The starting design was a 72-residue minibinder that laid two helices and their connecting loop against EACC1, an effector-associated constant component from Amycolatopsis. Its first helix reached from the end of a target helix to a proline-rich loop, while its second presented aromatic and acidic side chains to a face bearing several arginines.

Target sequence: MSDSEPTLELRVHRGGNAVLTERLTRELYAELNEFEDVVMRYAPPAPPGENSKSAVADAVTLWAFLSTAATVTGTVLVQAIKTWAEAKRCTVRLTIGDAEIELPQGLDDAQERVIVKLLEERRS

Starting binder sequence: GPAEIARRFREFEDRFQRRYEREKAEFLARAAENGFSDEDYERFEDDFFAEFDRRREEFEAEVLEEERRRSQ

Backbone model:
């Protein structure tokens, strides 16, 4: 169970203040965990001493696990994240397998549909 | 004046940014030895955010009181 790869990873970026960015990350965790079939975890950060600056300066990476029987569609989830990021004036980087996108900026509708399709394929 | 007040707030924020990074490094070192858990991480964050909020309120009150005295 704990060795499963997440359906997607999320990282919040706002620039500037790490405390503020971490608070936003905690808020996103709670927001997405309200979806019935979404399970959120924190990706354990690397221990300090090797890449300690990155491990403490960046907000924690979030892991989201979606079940195959989930009522939440990939479109609904991506739109919820996009809407949240717009409201908080921050960027959320989504990683789905080897693909990465940043929300809310940066993708046209066709690219978004591709990312949603990858997300749905990965959840199954 | 306003510039001095802004500088004092930036210095406050910088101090807490450095403190956050130090305390997070200490937490992560312990987690590397004892195992990482979401509950422990959230407890670390709750404790830090509560202290930061308390200190920010105290700092804001101090700055406002000093400004009142200087304008009398």
């Amino acid at each position: 169970m704990s060795d499963s790869e997440p359906t997607l990873e999320l990282r919040v970026h706002r620039g500037g203040n790490a405390v503020l960015t971490e608070r936003l990350t905690r808020e996103l965790y709670a927001e997405l965990n309200e979806f019935e079939d979404v399970v959120m975890r924190y990706a354990p950060p690397a221990p300090p001493g090797e890449n300690s600056k990155s491990a403490v300066a960046d907000a924690v990476t979030l892991w989201a696990f979606l079940s195959t029987a989930a009522t939440v569609t990939g479109t609904v989830l991506v739109q919820a994240i996009k809407t949240w990021a717009e409201a908080k004036r921050c960027t959320v980087r989504l990683t789905i397998g080897d693909a990465e996108i940043e929300l809310p900026q940066g993708l046209d509708d066709a690219q978004e549909r591709v990312i949603v399709k990858l997300l749905e394929e990965r959840r199954s | 004046g306003p510039a001095e007040i802004a500088r004092r707030f930036r210095e406050f924020e910088d101090r807490f940014q450095r403190r956050y990074e130090r305390e997070k490094a200490e937490f992560l070192a312990r987690a590397a030895e004892n195992g990482f858990s979401d509950e422990d991480y959230e407890r670390f964050e709750d404790d830090f955010f509560a202290e930061f909020d308390r200190r920010r309120e105290e700092f804001e009150a101090e700055v406002l009181e000093e400004e009142r005295r200087r304008s009398q």

All structures and effects described here came from computational prediction, and none was confirmed by experiment. Each design was built on and compared with the baseline, the best design up to that point.

Changing the binder's glutamine 17 to glutamate was predicted to be beneficial. This first-helix residue kept its packing and backbone hydrogen bond with target Ala18 and added contact with target Asn17. Ala18 begins a helix, where a negative charge is often welcome, which may have outweighed the salt bridges lost by binder Lys24 and Glu42. Glu17 was carried forward.

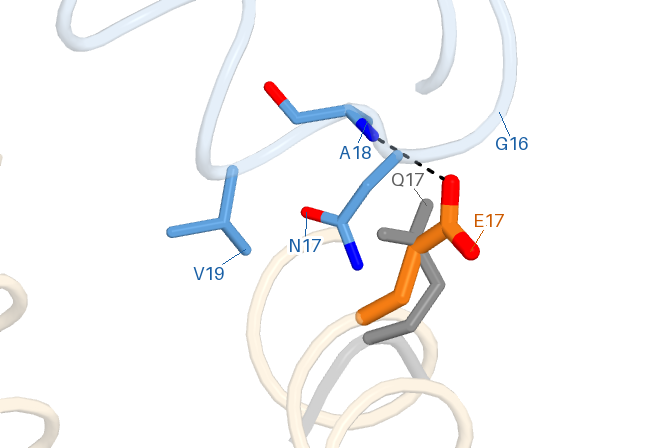
Glutamine 17 to glutamate near target Asn17 and Ala18, with the old side chain gray, the new one orange and target residues blue. The close-ups each come from a single predicted structure, whose polar contacts are dashed; the description keeps to bonds found in a majority of the models.

Leucine 28 to tryptophan, together with tyrosine 41 to phenylalanine, was predicted to be neutral. On the first helix, Trp28 stayed on target Pro45 but traded Pro48 for Pro44. On the second, Phe41 lost contact with target Glu22, including the hydrogen bond, while still resting on target Tyr42 and Val60. The hydroxyl may have been dispensable, or the changes may have offset each other. Neither was kept.

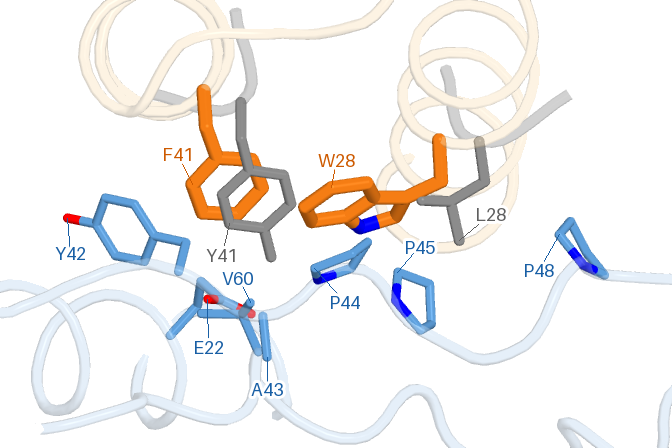
Leucine 28 to tryptophan and tyrosine 41 to phenylalanine among target Glu22, Tyr42, Pro44, Pro45, Pro48 and Val60.

Phenylalanine 36 to glycine scored far below the baseline. From the binder's connecting loop, the ring had nestled against target Tyr42, Pro44 and Pro45, and without it the prediction found no reliable placement. Aromatic rings stack well on prolines, so glycine probably removed an anchor and may also have loosened the loop.

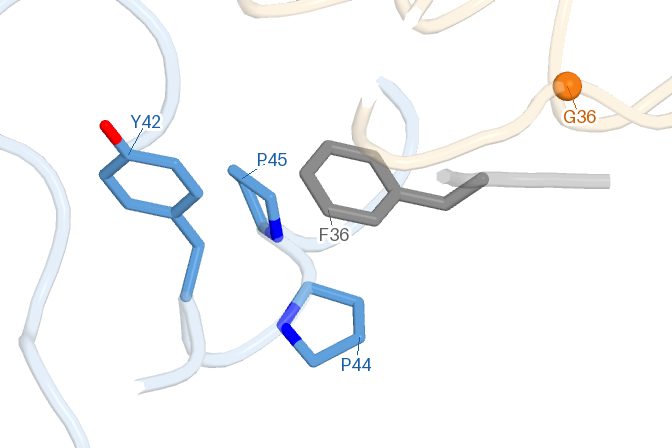
Phenylalanine 36 to glycine, overlaid on the baseline pose beside target Tyr42, Pro44 and Pro45.

With glutamate 17 changed to histidine, the design fell far below the baseline. It had no trustworthy pose from which to read contacts. A rigid, largely uncharged ring may have been unable to reproduce glutamate's hydrogen bond to the backbone of target Ala18.

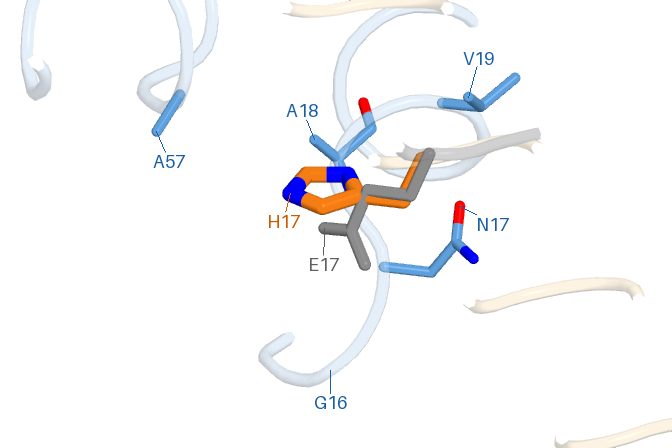
Glutamate 17 to histidine, overlaid on the baseline pose near target Asn17 and Ala18.

Pairing glutamate 13 to serine with phenylalanine 49 to tyrosine was predicted to be strongly deleterious. Binder Glu13 had only grazed target Asn17, whereas Phe49, on the second helix, had lain across target Val19, Glu22 and Arg23. The variant's placement was uncertain, and this design could not separate the two effects.

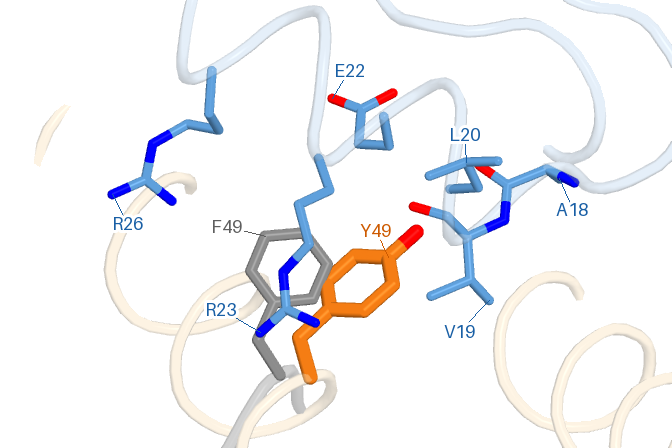
Phenylalanine 49 to tyrosine, overlaid on the baseline pose near target Val19, Glu22 and Arg23.

Aspartate 38 to threonine also scored well below the baseline, by a wide margin. At the start of the binder's second helix, aspartate had formed a salt bridge with target Arg41 and hydrogen bonds with target Tyr29 and the Tyr42 backbone. Threonine retained only packing on Tyr42, suggesting that a hydroxyl could not stand in for the carboxylate.

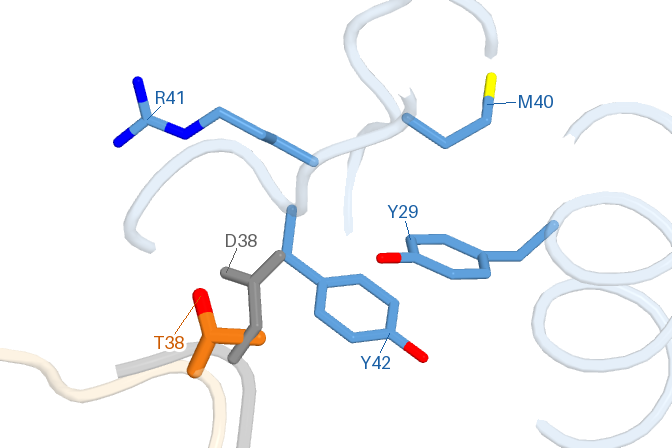
Aspartate 38 to threonine beside target Tyr29, Arg41 and Tyr42.

Changing aspartate 38 to tyrosine was predicted to be highly deleterious. The ring touched target Arg41, Tyr42 and Pro44 but made none of aspartate's polar bonds, and binder Lys24 lost its hold on target Val56 and Asp58. Both replacements pointed to a need for negative charge that added bulk could not meet.

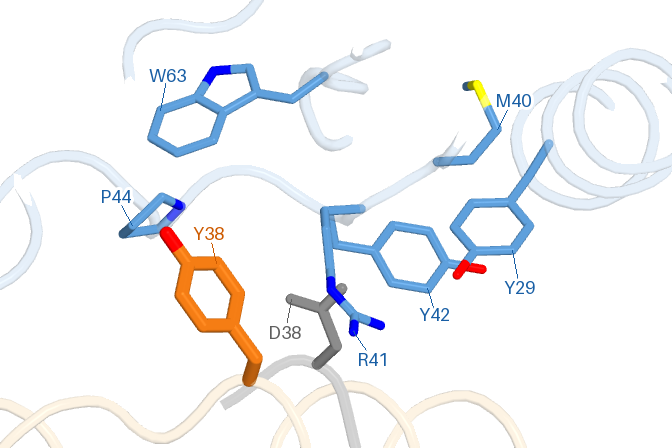
Aspartate 38 to tyrosine near target Tyr29, Arg41, Tyr42 and Pro44.

Tyrosine 41 to asparagine landed far below the baseline, and the binder could no longer be placed with confidence. Asparagine can form hydrogen bonds, but it was probably too short and polar to cover target Tyr42 and Val60 as tyrosine and phenylalanine had.

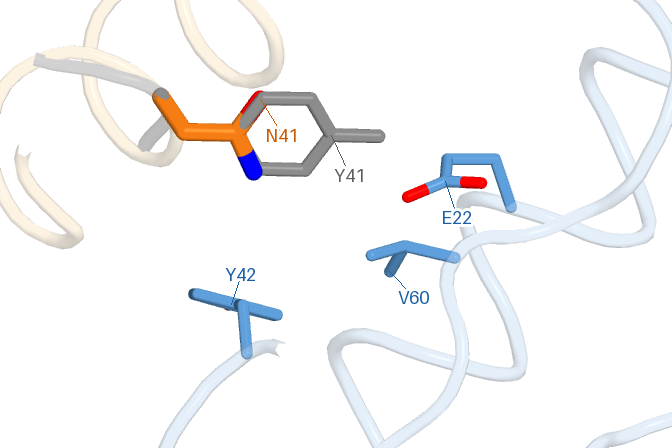
Tyrosine 41 to asparagine, overlaid on the baseline pose with target Glu22, Tyr42 and Val60.

Leucine 28 to phenylalanine, combined with glutamate 45 to tyrosine, was predicted to be strongly deleterious. Phe28 kept target Pro45 but lost Pro48. In the middle of the second helix, Tyr45 removed a like-charge pairing with target Glu22 and touched target Arg23, but gave up the salt bridge to target Arg26. Binder Glu21 and Ala32 also lost contacts, so the larger rings may have shifted the fit, though neither could be blamed alone.

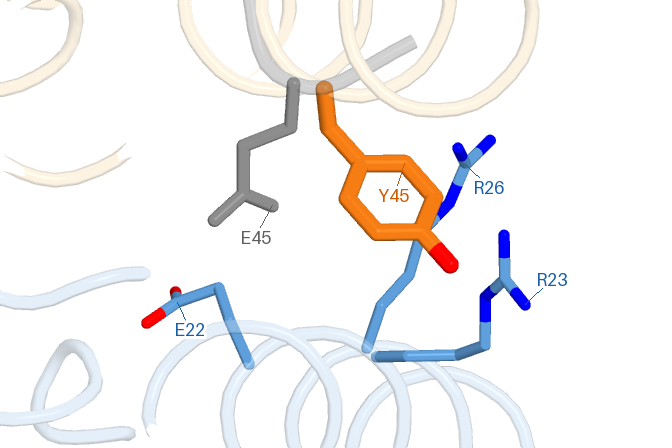
Glutamate 45 to tyrosine beside target Glu22, Arg23 and Arg26.

The change of phenylalanine 52 to methionine scored far below the baseline and left no dependable pose. This second-helix residue had only brushed target Val19 and Arg23, so its contacts did not explain the drop. Its ring may have supported the binder's own fold.

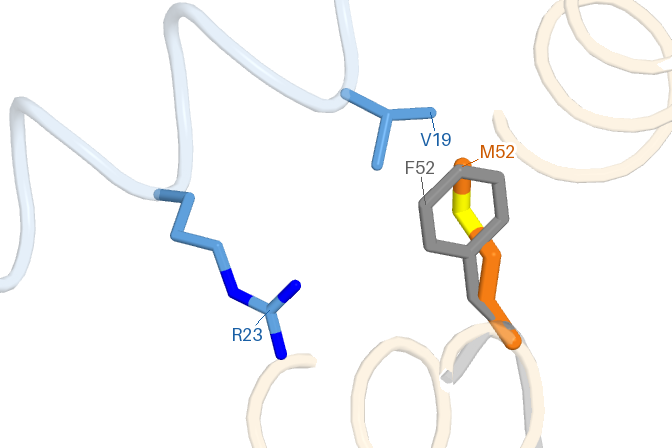
Phenylalanine 52 to methionine, overlaid on the baseline pose near target Val19 and Arg23.

Glutamate 21 to methionine scored above the baseline. From the first helix, methionine kept the contact with target Val56 and extended it to target Ala57. A flexible, nonpolar side chain plausibly suited this small hydrophobic patch better than a charged one. Met21 joined Glu17 in the baseline.

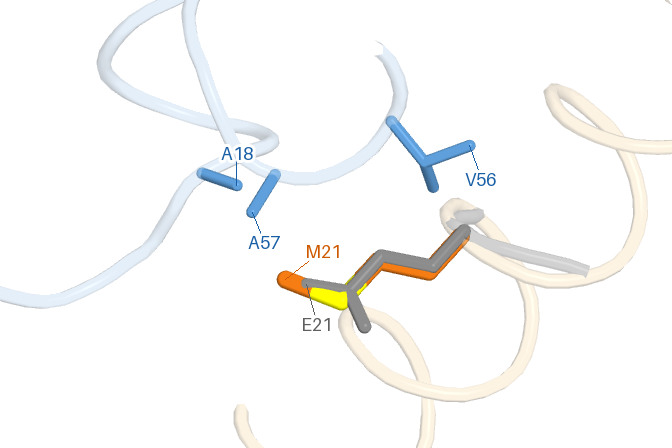
Glutamate 21 to methionine beside target Ala18, Val56 and Ala57.

Glutamate 17 to lysine, made with phenylalanine 48 to tyrosine, was predicted to be highly deleterious. No convincing pose emerged. Lysine reversed the charge beside target Ala18, while tyrosine added a hydroxyl to a second-helix ring that had rested on the nonpolar target Val19. Either could have been responsible.

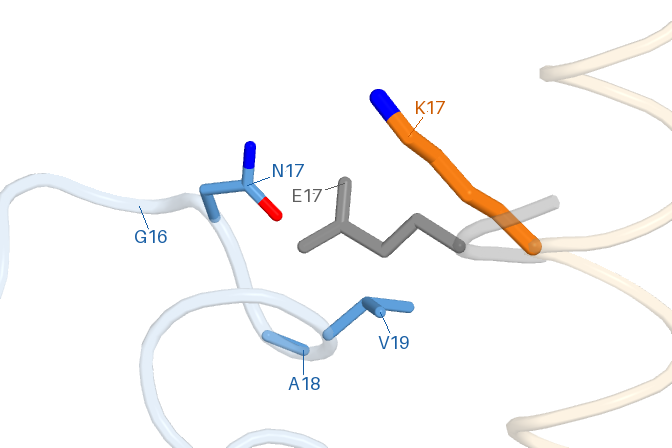
Glutamate 17 to lysine near target Gly16, Asn17, Ala18 and Val19.

Changing aspartate 46 to isoleucine put the design far below the baseline. This second-helix position still touched target Arg26, but the salt bridge was gone, and first-helix contacts with target Ala18 and Ala55 slipped too. The arginine apparently favored a charged partner here over a hydrophobic one.

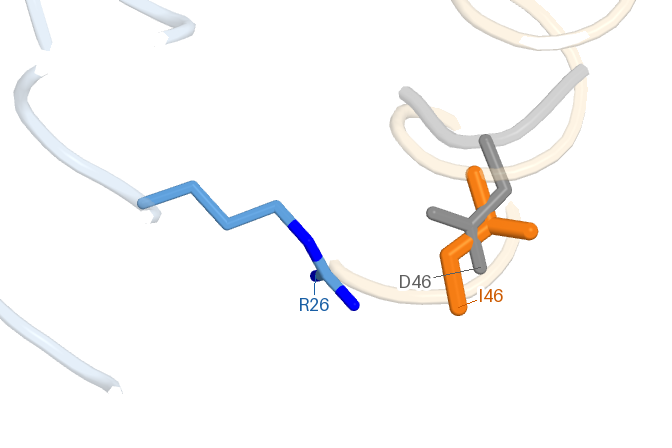
Aspartate 46 to isoleucine beside target Arg26.

Tyrosine 20 to phenylalanine, along with glutamate 45 to serine, was predicted to be beneficial. On the first helix, Phe20 preserved the packing on target Ala18, Val19 and Glu22. Ser45 replaced the salt bridge to target Arg26 with a hydrogen bond and removed the negative charge near Glu22. Binder Lys24 regained its salt bridge to Glu22, and binder Tyr41 added packing on Glu22 and Arg26. Relieving repulsion without adding bulk may have helped, but the credit belonged to the pair, and both were kept.

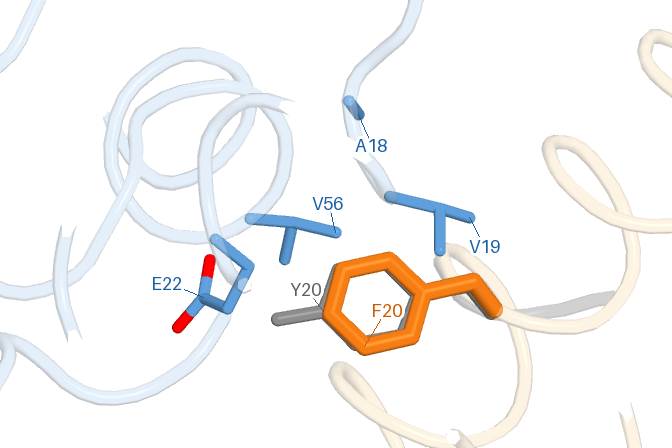
Tyrosine 20 to phenylalanine near target Ala18, Val19, Glu22 and Val56.

For arginine 70 to tyrosine, the predicted effect was neutral. Neither side chain, near the far end of the second helix, made a lasting contact with the target. The baseline kept arginine.

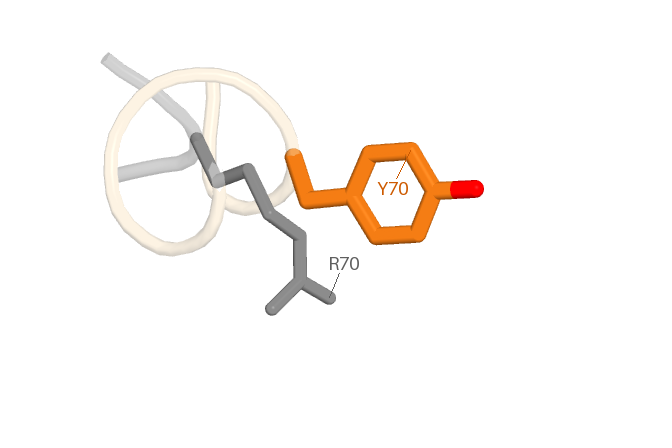
Arginine 70 to tyrosine, with no target residue close enough to draw.

Phenylalanine 49 to tyrosine, this time alone, scored below the baseline. Tyrosine kept target Val19 and Arg23, traded packing on target Glu22 for Arg26, and hydrogen-bonded to the backbone of Glu22 and Arg23. Those bonds may not have repaid the cost of removing the hydroxyl from water, since helical backbone groups already have partners.

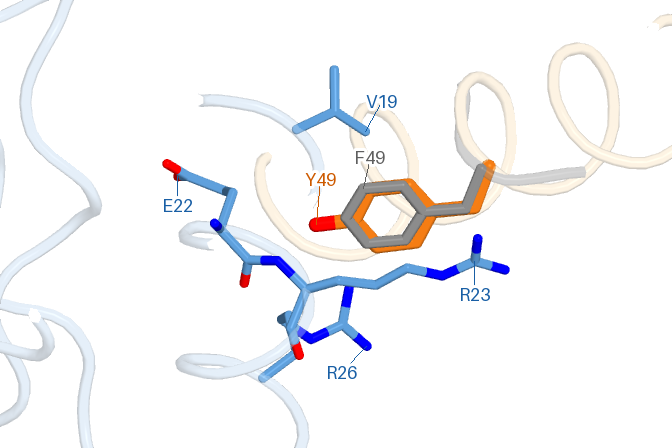
Phenylalanine 49 to tyrosine among target Val19, Glu22, Arg23 and Arg26.

Phenylalanine 16 to methionine scored about level with the baseline and was not adopted. Both side chains only skimmed target Val19 from the first helix, consistent with a minor role at the interface.

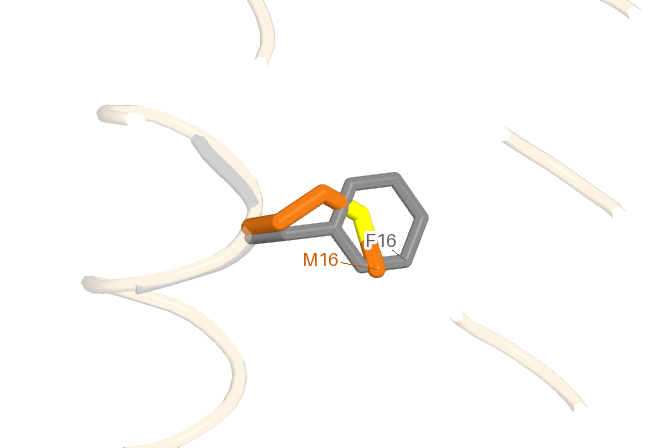
Phenylalanine 16 to methionine, with no target residue near enough to show.

Tyrosine 41 to arginine was predicted to be strongly deleterious. Arginine reached target Tyr42 and Val60 but lost contact with target Arg26 and, despite its opposite charge, Glu22. Binder Met21 and Lys24 also came away from target Val56. Taken with the asparagine and phenylalanine designs, this suggested that the site favored an aromatic ring.

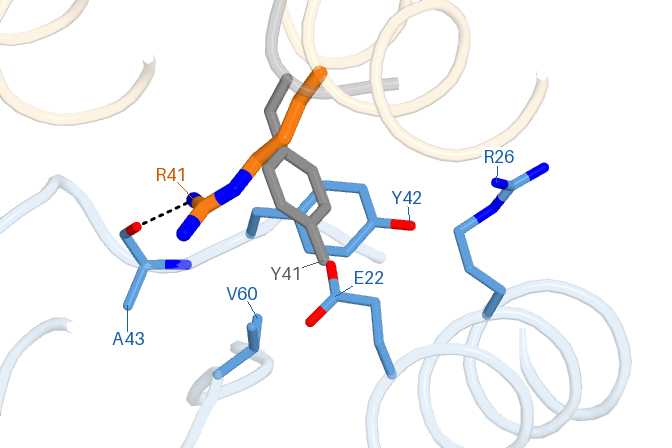
Tyrosine 41 to arginine among target Glu22, Arg26, Tyr42 and Val60.

The best design overall carried Glu17, Phe20, Met21 and Ser45. It scored far above the starting design, and its interface was predicted with confidence.

Final binder sequence: GPAEIARRFREFEDRFERRFMREKAEFLARAAENGFSDEDYERFSDDFFAEFDRRREEFEAEVLEEERRRSQ

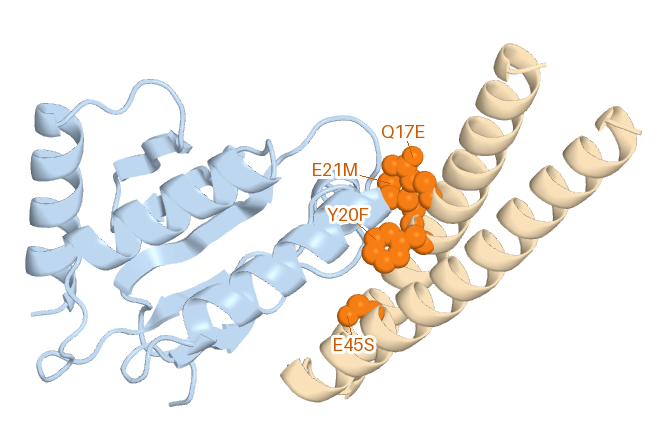
The final complex, with the target pale blue, the binder pale orange and the side chains that differ from the start shown as orange spheres.

For this target, the predictions favored aromatic anchors: binder Phe36 on target Tyr42, Pro44 and Pro45, binder Tyr41 on target Tyr42 and Val60, and binder Phe49 on target Val19, Glu22 and Arg23. They favored acids at binder position 17, by the backbone of target Ala18, and at positions 38 and 46, facing target Arg41 and Arg26 respectively. Methionine at binder position 21 suited target Val56 and Ala57, and Phe20 with the small, uncharged Ser45 was favored as a pair around target Glu22.

The predictions disfavored losing the rings at binder positions 36 and 41, neutralizing the acids at 38 and 46, putting histidine at 17 or adding a hydroxyl at 49. They also favored keeping binder Phe52, even though it scarcely reached the target.